Designing a small binder for a cupin type-2 domain-containing protein

The target was a cupin type-2 domain-containing protein, or possibly one domain of it.

Target sequence: METVELHPKGWGYEKWIVNTDEYCGKLLFFEEGKRCSWHYHKLKDETFYLQSGKMLLYYGDSDDLNLAKDRILEPGDKFHIYRGLRHQMVAVEPSELFEFSTQHFEDDSYRVIKGD

Starting binder sequence: GYEREAREYRERLIELAERILEAESPEEIERLYEELGEVVEEYYEYLKRVAGEPGAEKLLEEAKVIYVAYVPMRDEPEIASKQHARQALRVLR

Backbone model:
Amino acid sequence: METVELHPKGWGYEKWIVNTDEYCGKLLFFEEGKRCSWHYHKLKDETFYLQSGKMLLYYGDSDDLNLAKDRILEPGDKFHIYRGLRHQMVAVEPSELFEFSTQHFEDDSYRVIKGD
Amino acid sequence: GYEREAREYRERLIELAERILEAESPEEIERLYEELGEVVEEYYEYLKRVAGEPGAEKLLEEAKVIYVAYVPMRDEPEIASKQHARQALRVLR
């Protein structure tokens, strides 16, 4: 029997659906008003797809959040997080976000500003 | 009714956001960011009270975006204040 790994976070949780050397899929659930870290990956290439809720996305090519661009994601929207792109999501309301990516590695997250 | 007061809040938030973008001194930025937070919180609370009025729910959703961005960073104005000011202008305009 295969079970989905559930990883609690300060902002909600992650369900790790699949992680192979060719692809990775996760469901991220964010509680209202919660945020992940402002961070980037050196190895992972990923695309977010918002299934439900409403999220603020900050993104940019530098560590300086004051230089970041912002985007509001609505259900059905997707956004490509290329390697090195700093990003942070903040949930305006309870939100389900799918992550489709290349392989996930635990030591590939470079956190610049701590999240919830 | 509520439209006049909501317009006054929005105009004040726009003014504060523009001043934050122009400010260079940390002390001025801190003061302006604190004031922006106070105004958006008051506006958000006001809109919750009038949410049943036609059109007010849309305004409430807009204010919530600004409020949600502000709250976790209220004590760190130099980290995200310029970004939040630009975001507020995009939402309100």

Every structure and binding outcome described here was predicted by computation, not measured.

The first step made the changes P72A, M73N and Q87L, and with them the binder was predicted to outbind the starting design. The binder's Pro72 had rested against target Arg35. Alanine kept that contact, reached target Val90 and formed a backbone hydrogen bond to Arg35. Asn73 hydrogen-bonded to target Arg35 and Gln88, where methionine had only grazed Arg35. Leu87 gave up glutamine's hydrogen bond to target Tyr58 but lay against target Leu56, a suitably nonpolar partner. Any of the three could have helped, and all were carried forward.

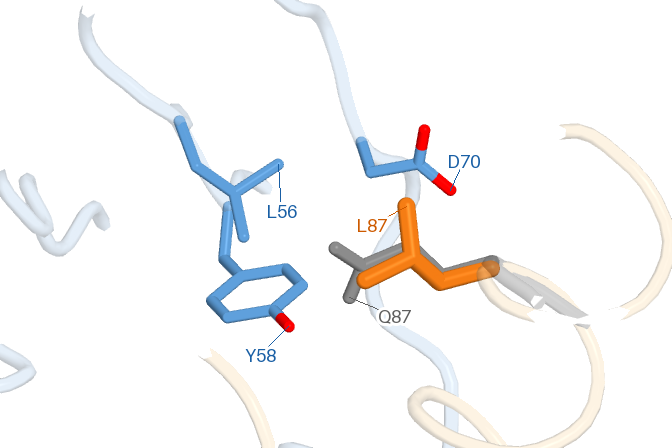
Q87L beside target Leu56, Tyr58 and Asp70, with the old side chain gray, the new one orange and target residues blue. The close-ups each come from a single predicted structure, whose polar contacts are dashed; some don't hold up in repeat predictions, and the text doesn't count them.

Next came V68A and L87V, which our calculations indicated disfavored complex formation relative to the best design so far. The binder's Ala68 settled against target Val92, while the shorter Val87 exchanged target Leu56 for Tyr58. The binder's Lys64 also lost its hydrogen bond to the Val92 backbone. Leucine's reach may have mattered, though neither change was tried alone.

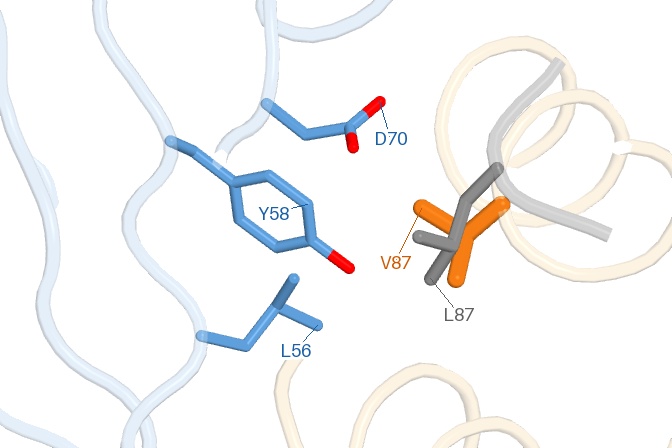
L87V with target Leu56, Tyr58 and Asp70.

In terms of predicted binding, K64E and A69S made the binder far inferior to the best design so far. Its Lys64 had formed a salt bridge with target Glu32, whereas glutamate put a negative charge near both Glu32 and target Glu93. Repulsion was the likely problem, and a new hydrogen bond from the binder's Ser69 to target Tyr58 did not rescue the pair.

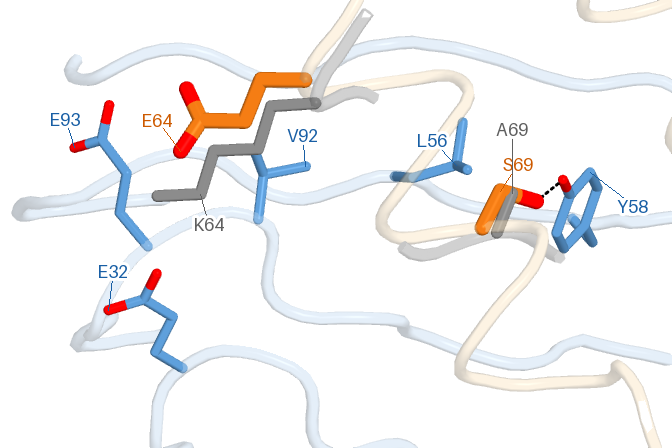
K64E and A69S with target Glu32, Leu56, Tyr58, Val92 and Glu93.

With A72G, S81I and Q83M in place, the binder was expected to underperform the best design so far. Its Gly72 kept the backbone bond to target Arg35 but had no side chain to pack against Arg35 and Val90. Met83 lost glutamine's hydrogen bond to target Tyr58, and Ile81 bonded to target Asn66 through its backbone, as serine had. The lost packing, or glycine's tendency to loosen helices, may have contributed.

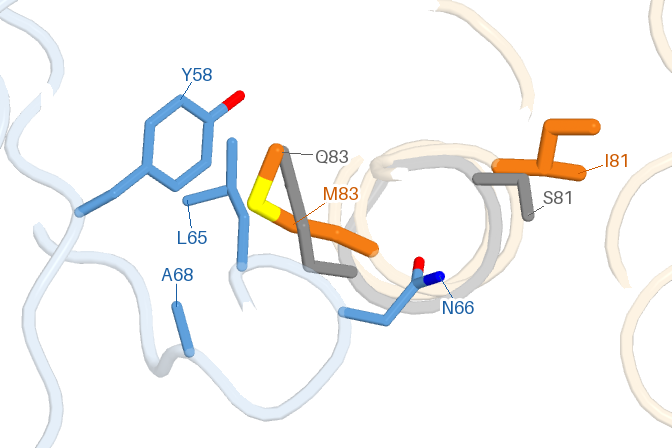
Q83M and S81I with target Tyr58, Leu65, Asn66 and Ala68.

Our calculations indicated that A72E, A80K and R90N strongly disfavored complex formation. No reliable bound arrangement emerged, so the new contacts could not be read. The changes put charged side chains in place of two alanines that had lain against the target, and removed the arginine that paired with target Asp70. Any of these could have been responsible.

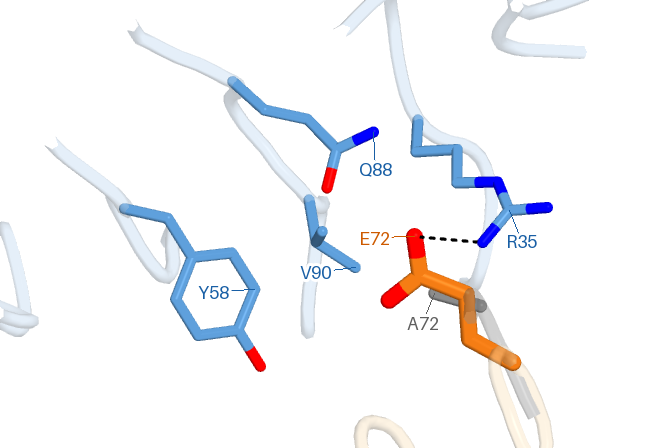
A72E with target Arg35, Tyr58, Gln88 and Val90.

Q83V, tried alone, gave predicted binding superior to that of the best design so far. The binder's Gln83 had hydrogen-bonded to target Tyr58 and packed against Tyr58, Leu65 and Asn66. Valine dropped that bond but kept the packing, extended it to target Ala68 and gained a backbone hydrogen bond to Asn66. A compact nonpolar side chain apparently fitted this largely hydrophobic patch better, and Val83 was kept.

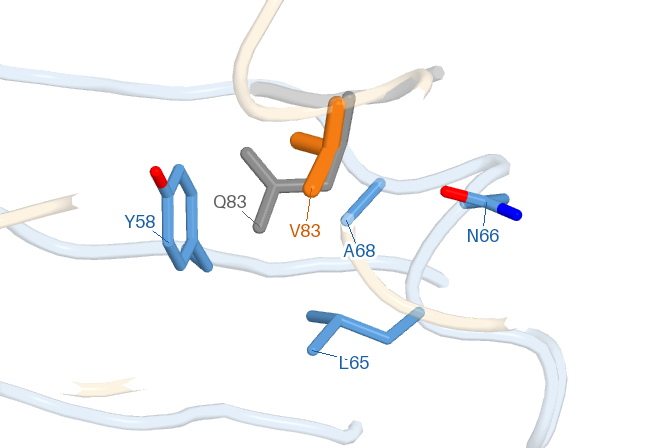
Q83V with target Tyr58, Leu65, Asn66 and Ala68.

With L13I and I79A, the binder was predicted to outbind the best design so far. Its position 13, in the first helix, made no lasting contact with the target as either residue. Ala79 gave up isoleucine's contact with target Ile113, which the binder's Glu76 took over, and added to the backbone hydrogen bonding with target Asn66. A smaller side chain may have let the fourth helix sit more closely, but L13I could have acted through the fold. Both were carried forward.

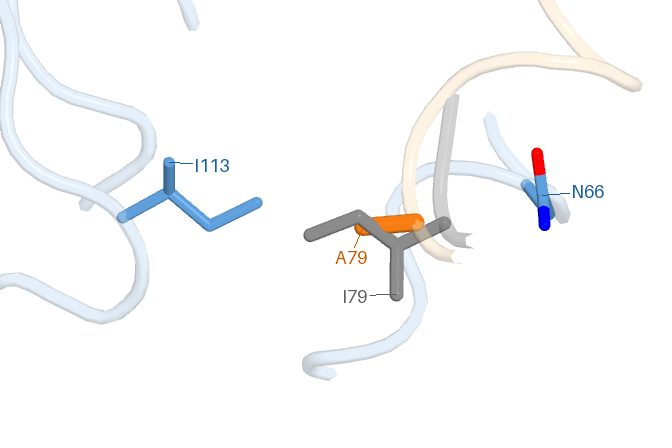
I79A with target Asn66 and Ile113.

The calculations indicated that K64G disfavored complex formation. The binder's lysine had supplied the salt bridge to target Glu32, packing against target Val92 and a hydrogen bond to the Val92 backbone. Glycine retained none of these. Because this change stood alone, it suggested that lysine contributed something useful beyond avoiding glutamate's repulsion.

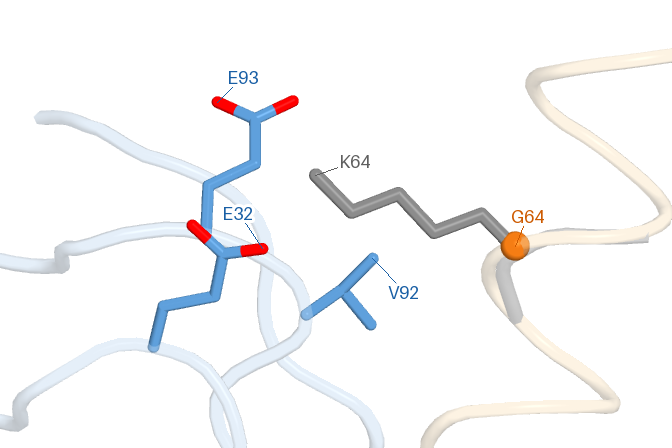
K64G with target Glu32, Val92 and Glu93.

V65W, A79T and H84W left the binder far inferior in predicted binding to the best design so far. Its Val65 had touched target Ile72 and Val92, and tryptophan spread onto target Lys54, Met55 and Leu56 as well. Thr79 kept alanine's backbone bonds, while Trp84 found no stable contact. Meanwhile the binder's Lys64 lost its bond to the Val92 backbone and its Leu87 left target Asp70. The large Trp65 ring may have displaced the helices despite touching more of the target.

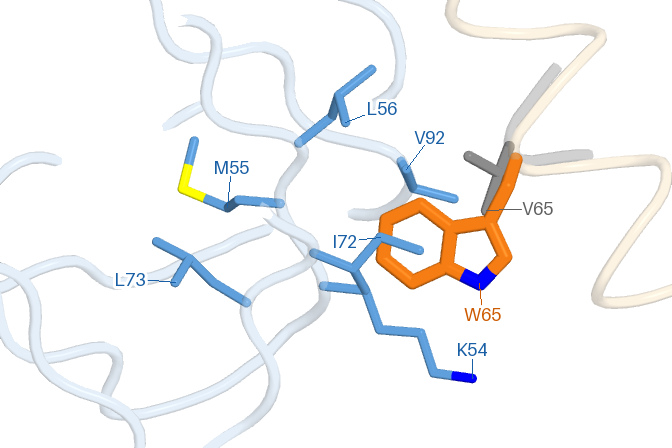
V65W with target Lys54, Met55, Leu56, Ile72, Leu73 and Val92.

With S81A, the binder was predicted to match the best design so far, and serine was retained. Both residues hydrogen-bonded to target Asn66 through the binder's backbone, so the serine hydroxyl was probably dispensable.

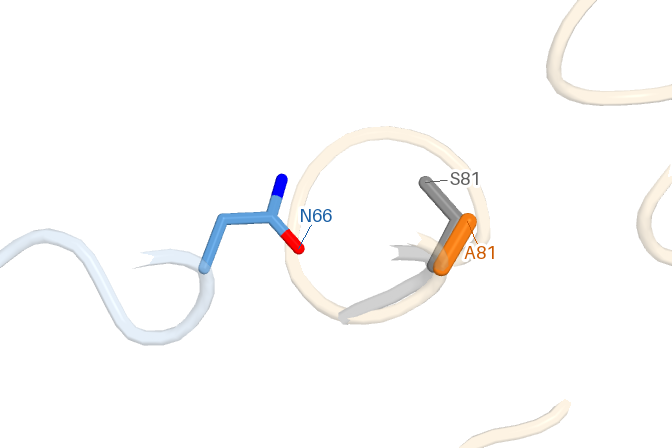
S81A with target Asn66.

Our calculations indicated that A79V was roughly neutral toward complex formation, and alanine stayed. The binder's Val79 lost some hydrogen bonding to target Asn66 but preserved the backbone-to-backbone bond. That link apparently tolerated a modestly larger side chain.

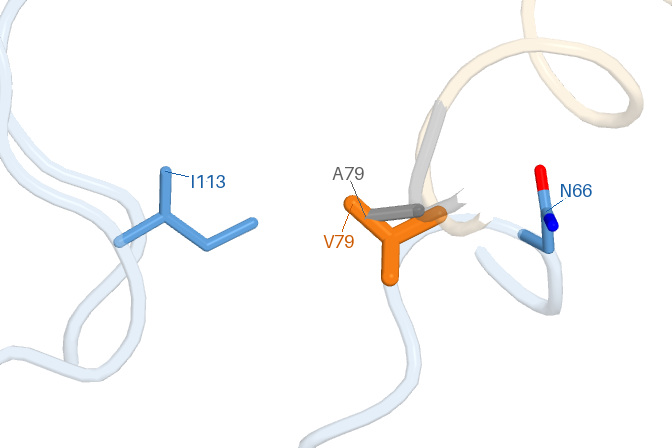
A79V with target Asn66 and Ile113.

In predicted binding, K64R, R86Y and L87Y made the binder far inferior to the best design so far. Its Arg64, although still positive, only packed against target Val92, without lysine's salt bridge or hydrogen bond. Tyr86 merely brushed target Asp70, where arginine had hydrogen-bonded to the backbone of target Asn66 and Ala68. Tyr87 kept leucine's partners. The lost polar contacts offered the likeliest explanation, though the changes could not be separated.

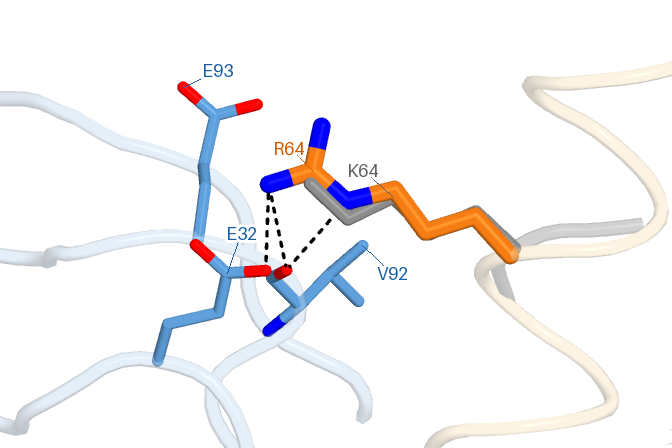
K64R with target Glu32, Val92 and Glu93.

With V68H, N73Y and S81Q, the binder was expected to bind about as well as the best design so far, which stayed unchanged. Its His68 added a hydrogen bond to target Glu32. Tyr73 kept asparagine's bonds to target Arg35 and Gln88 while also reaching target Leu65 and Ile113, and Gln81 kept the backbone bond to target Asn66. These gains may have been offset elsewhere, since the binder's Lys64 lost its bond to target Val92 and its Ala72 stopped packing against Arg35.

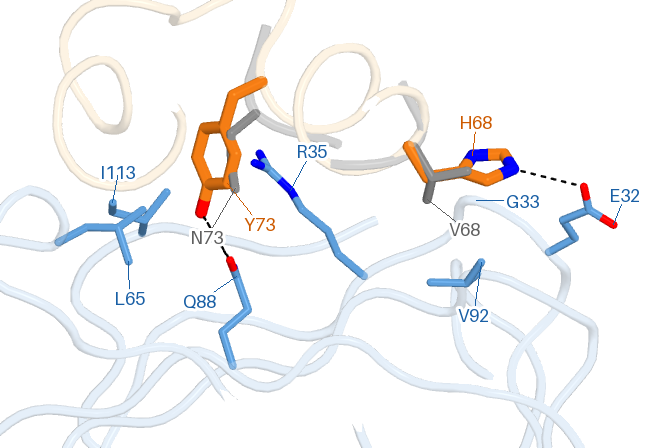
N73Y and V68H with target Glu32, Gly33, Arg35, Leu65, Gln88, Val92 and Ile113.

The calculations indicated that A72T disfavored complex formation. The binder's threonine made the same backbone bond to target Arg35 and the same packing against Arg35 and Val90 as alanine, so the contacts did not explain the result. Its branched side chain may have fitted less comfortably, or suited the helix less well.

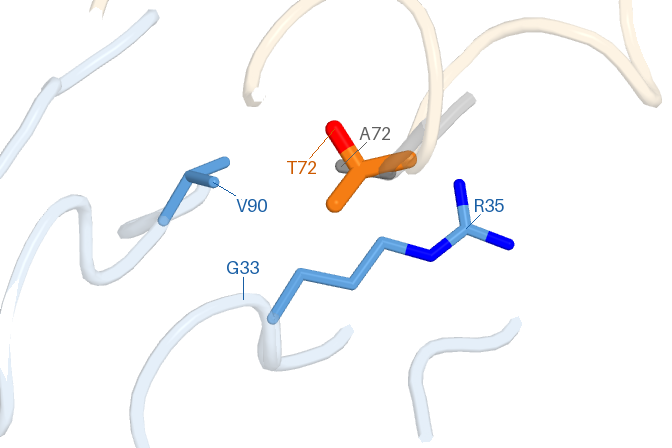
A72T with target Gly33, Arg35 and Val90.

A69N, N73S and L87R made the binder's predicted binding far inferior to that of the best design so far. Its Asn69 gained a hydrogen bond to target Tyr58, and Arg87 a salt bridge with target Asp70. However, the shorter Ser73 lost the bonds to target Arg35 and Gln88, and Arg87 brought a charge beside the nonpolar target Leu56 and Ile72. Either cost could have outweighed the gains.

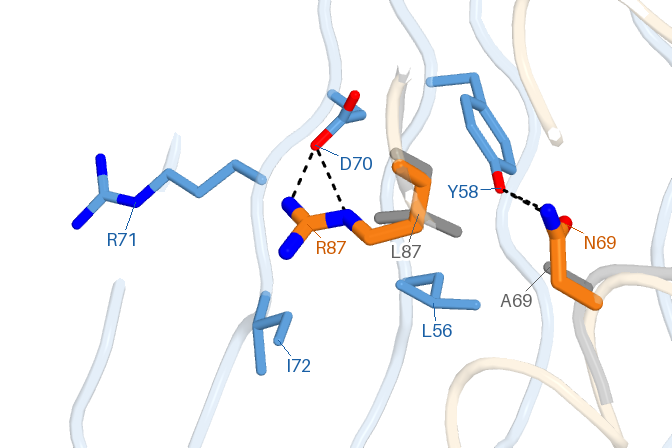
L87R and A69N with target Leu56, Tyr58, Asp70, Arg71 and Ile72.

With E78N and S81Y, the binder was predicted to underperform the best design so far. Both positions kept their backbone bonds to target Asn66, and tyrosine also leaned on that residue. Yet the binder's Val83 lost its hold on Asn66, and its Ala72 no longer packed against target Arg35, hinting at a shift in how the binder sat.

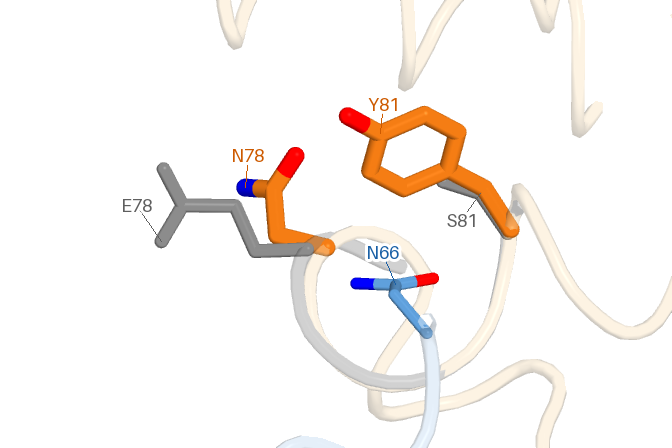
S81Y and E78N with target Asn66.

The best design overall therefore carried L13I, P72A, M73N, I79A, Q83V and Q87L. It was predicted to bind far better than the starting design, with a confidently modelled interface.

Final binder sequence: GYEREAREYRERIIELAERILEAESPEEIERLYEELGEVVEEYYEYLKRVAGEPGAEKLLEEAKVIYVAYVANRDEPEAASKVHARLALRVLR

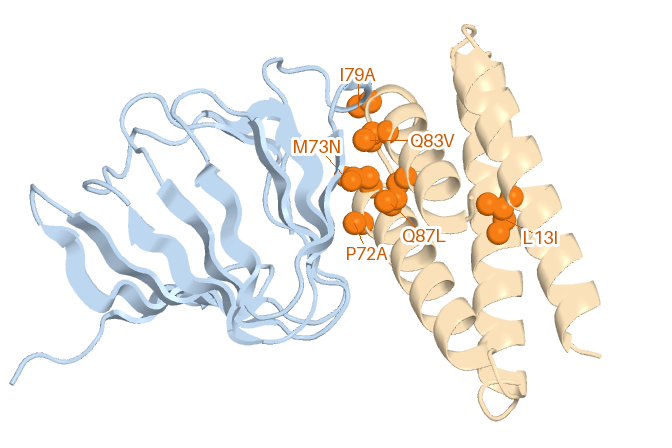
The whole final complex, with the target pale blue, the binder pale orange and side chains that differ from the start shown as orange spheres.

The predictions favor a binder whose third and fourth helices carry the interface. Binder residues 78 to 83 hold target Asn66 mainly through backbone hydrogen bonds, with alanine or valine serving at 79 and serine or alanine at 81. The clearest side-chain preferences, each tested alone, are lysine at 64 beside target Glu32, alanine over threonine at 72 against target Arg35 and Val90, and valine over glutamine at 83 against target Tyr58 and Leu65.

Less directly, the predictions favor valine at binder position 65, leucine at 87 against target Leu56, a side chain at 73 able to hydrogen-bond to target Arg35 and Gln88, and arginines at 86 and 90 for the target's backbone and Asp70, respectively. They argue against removing or reversing the charge at 64 and, tentatively, against great bulk at 65 or a charge at 87. Extra contacts are not expected to help when they come at the cost of existing ones.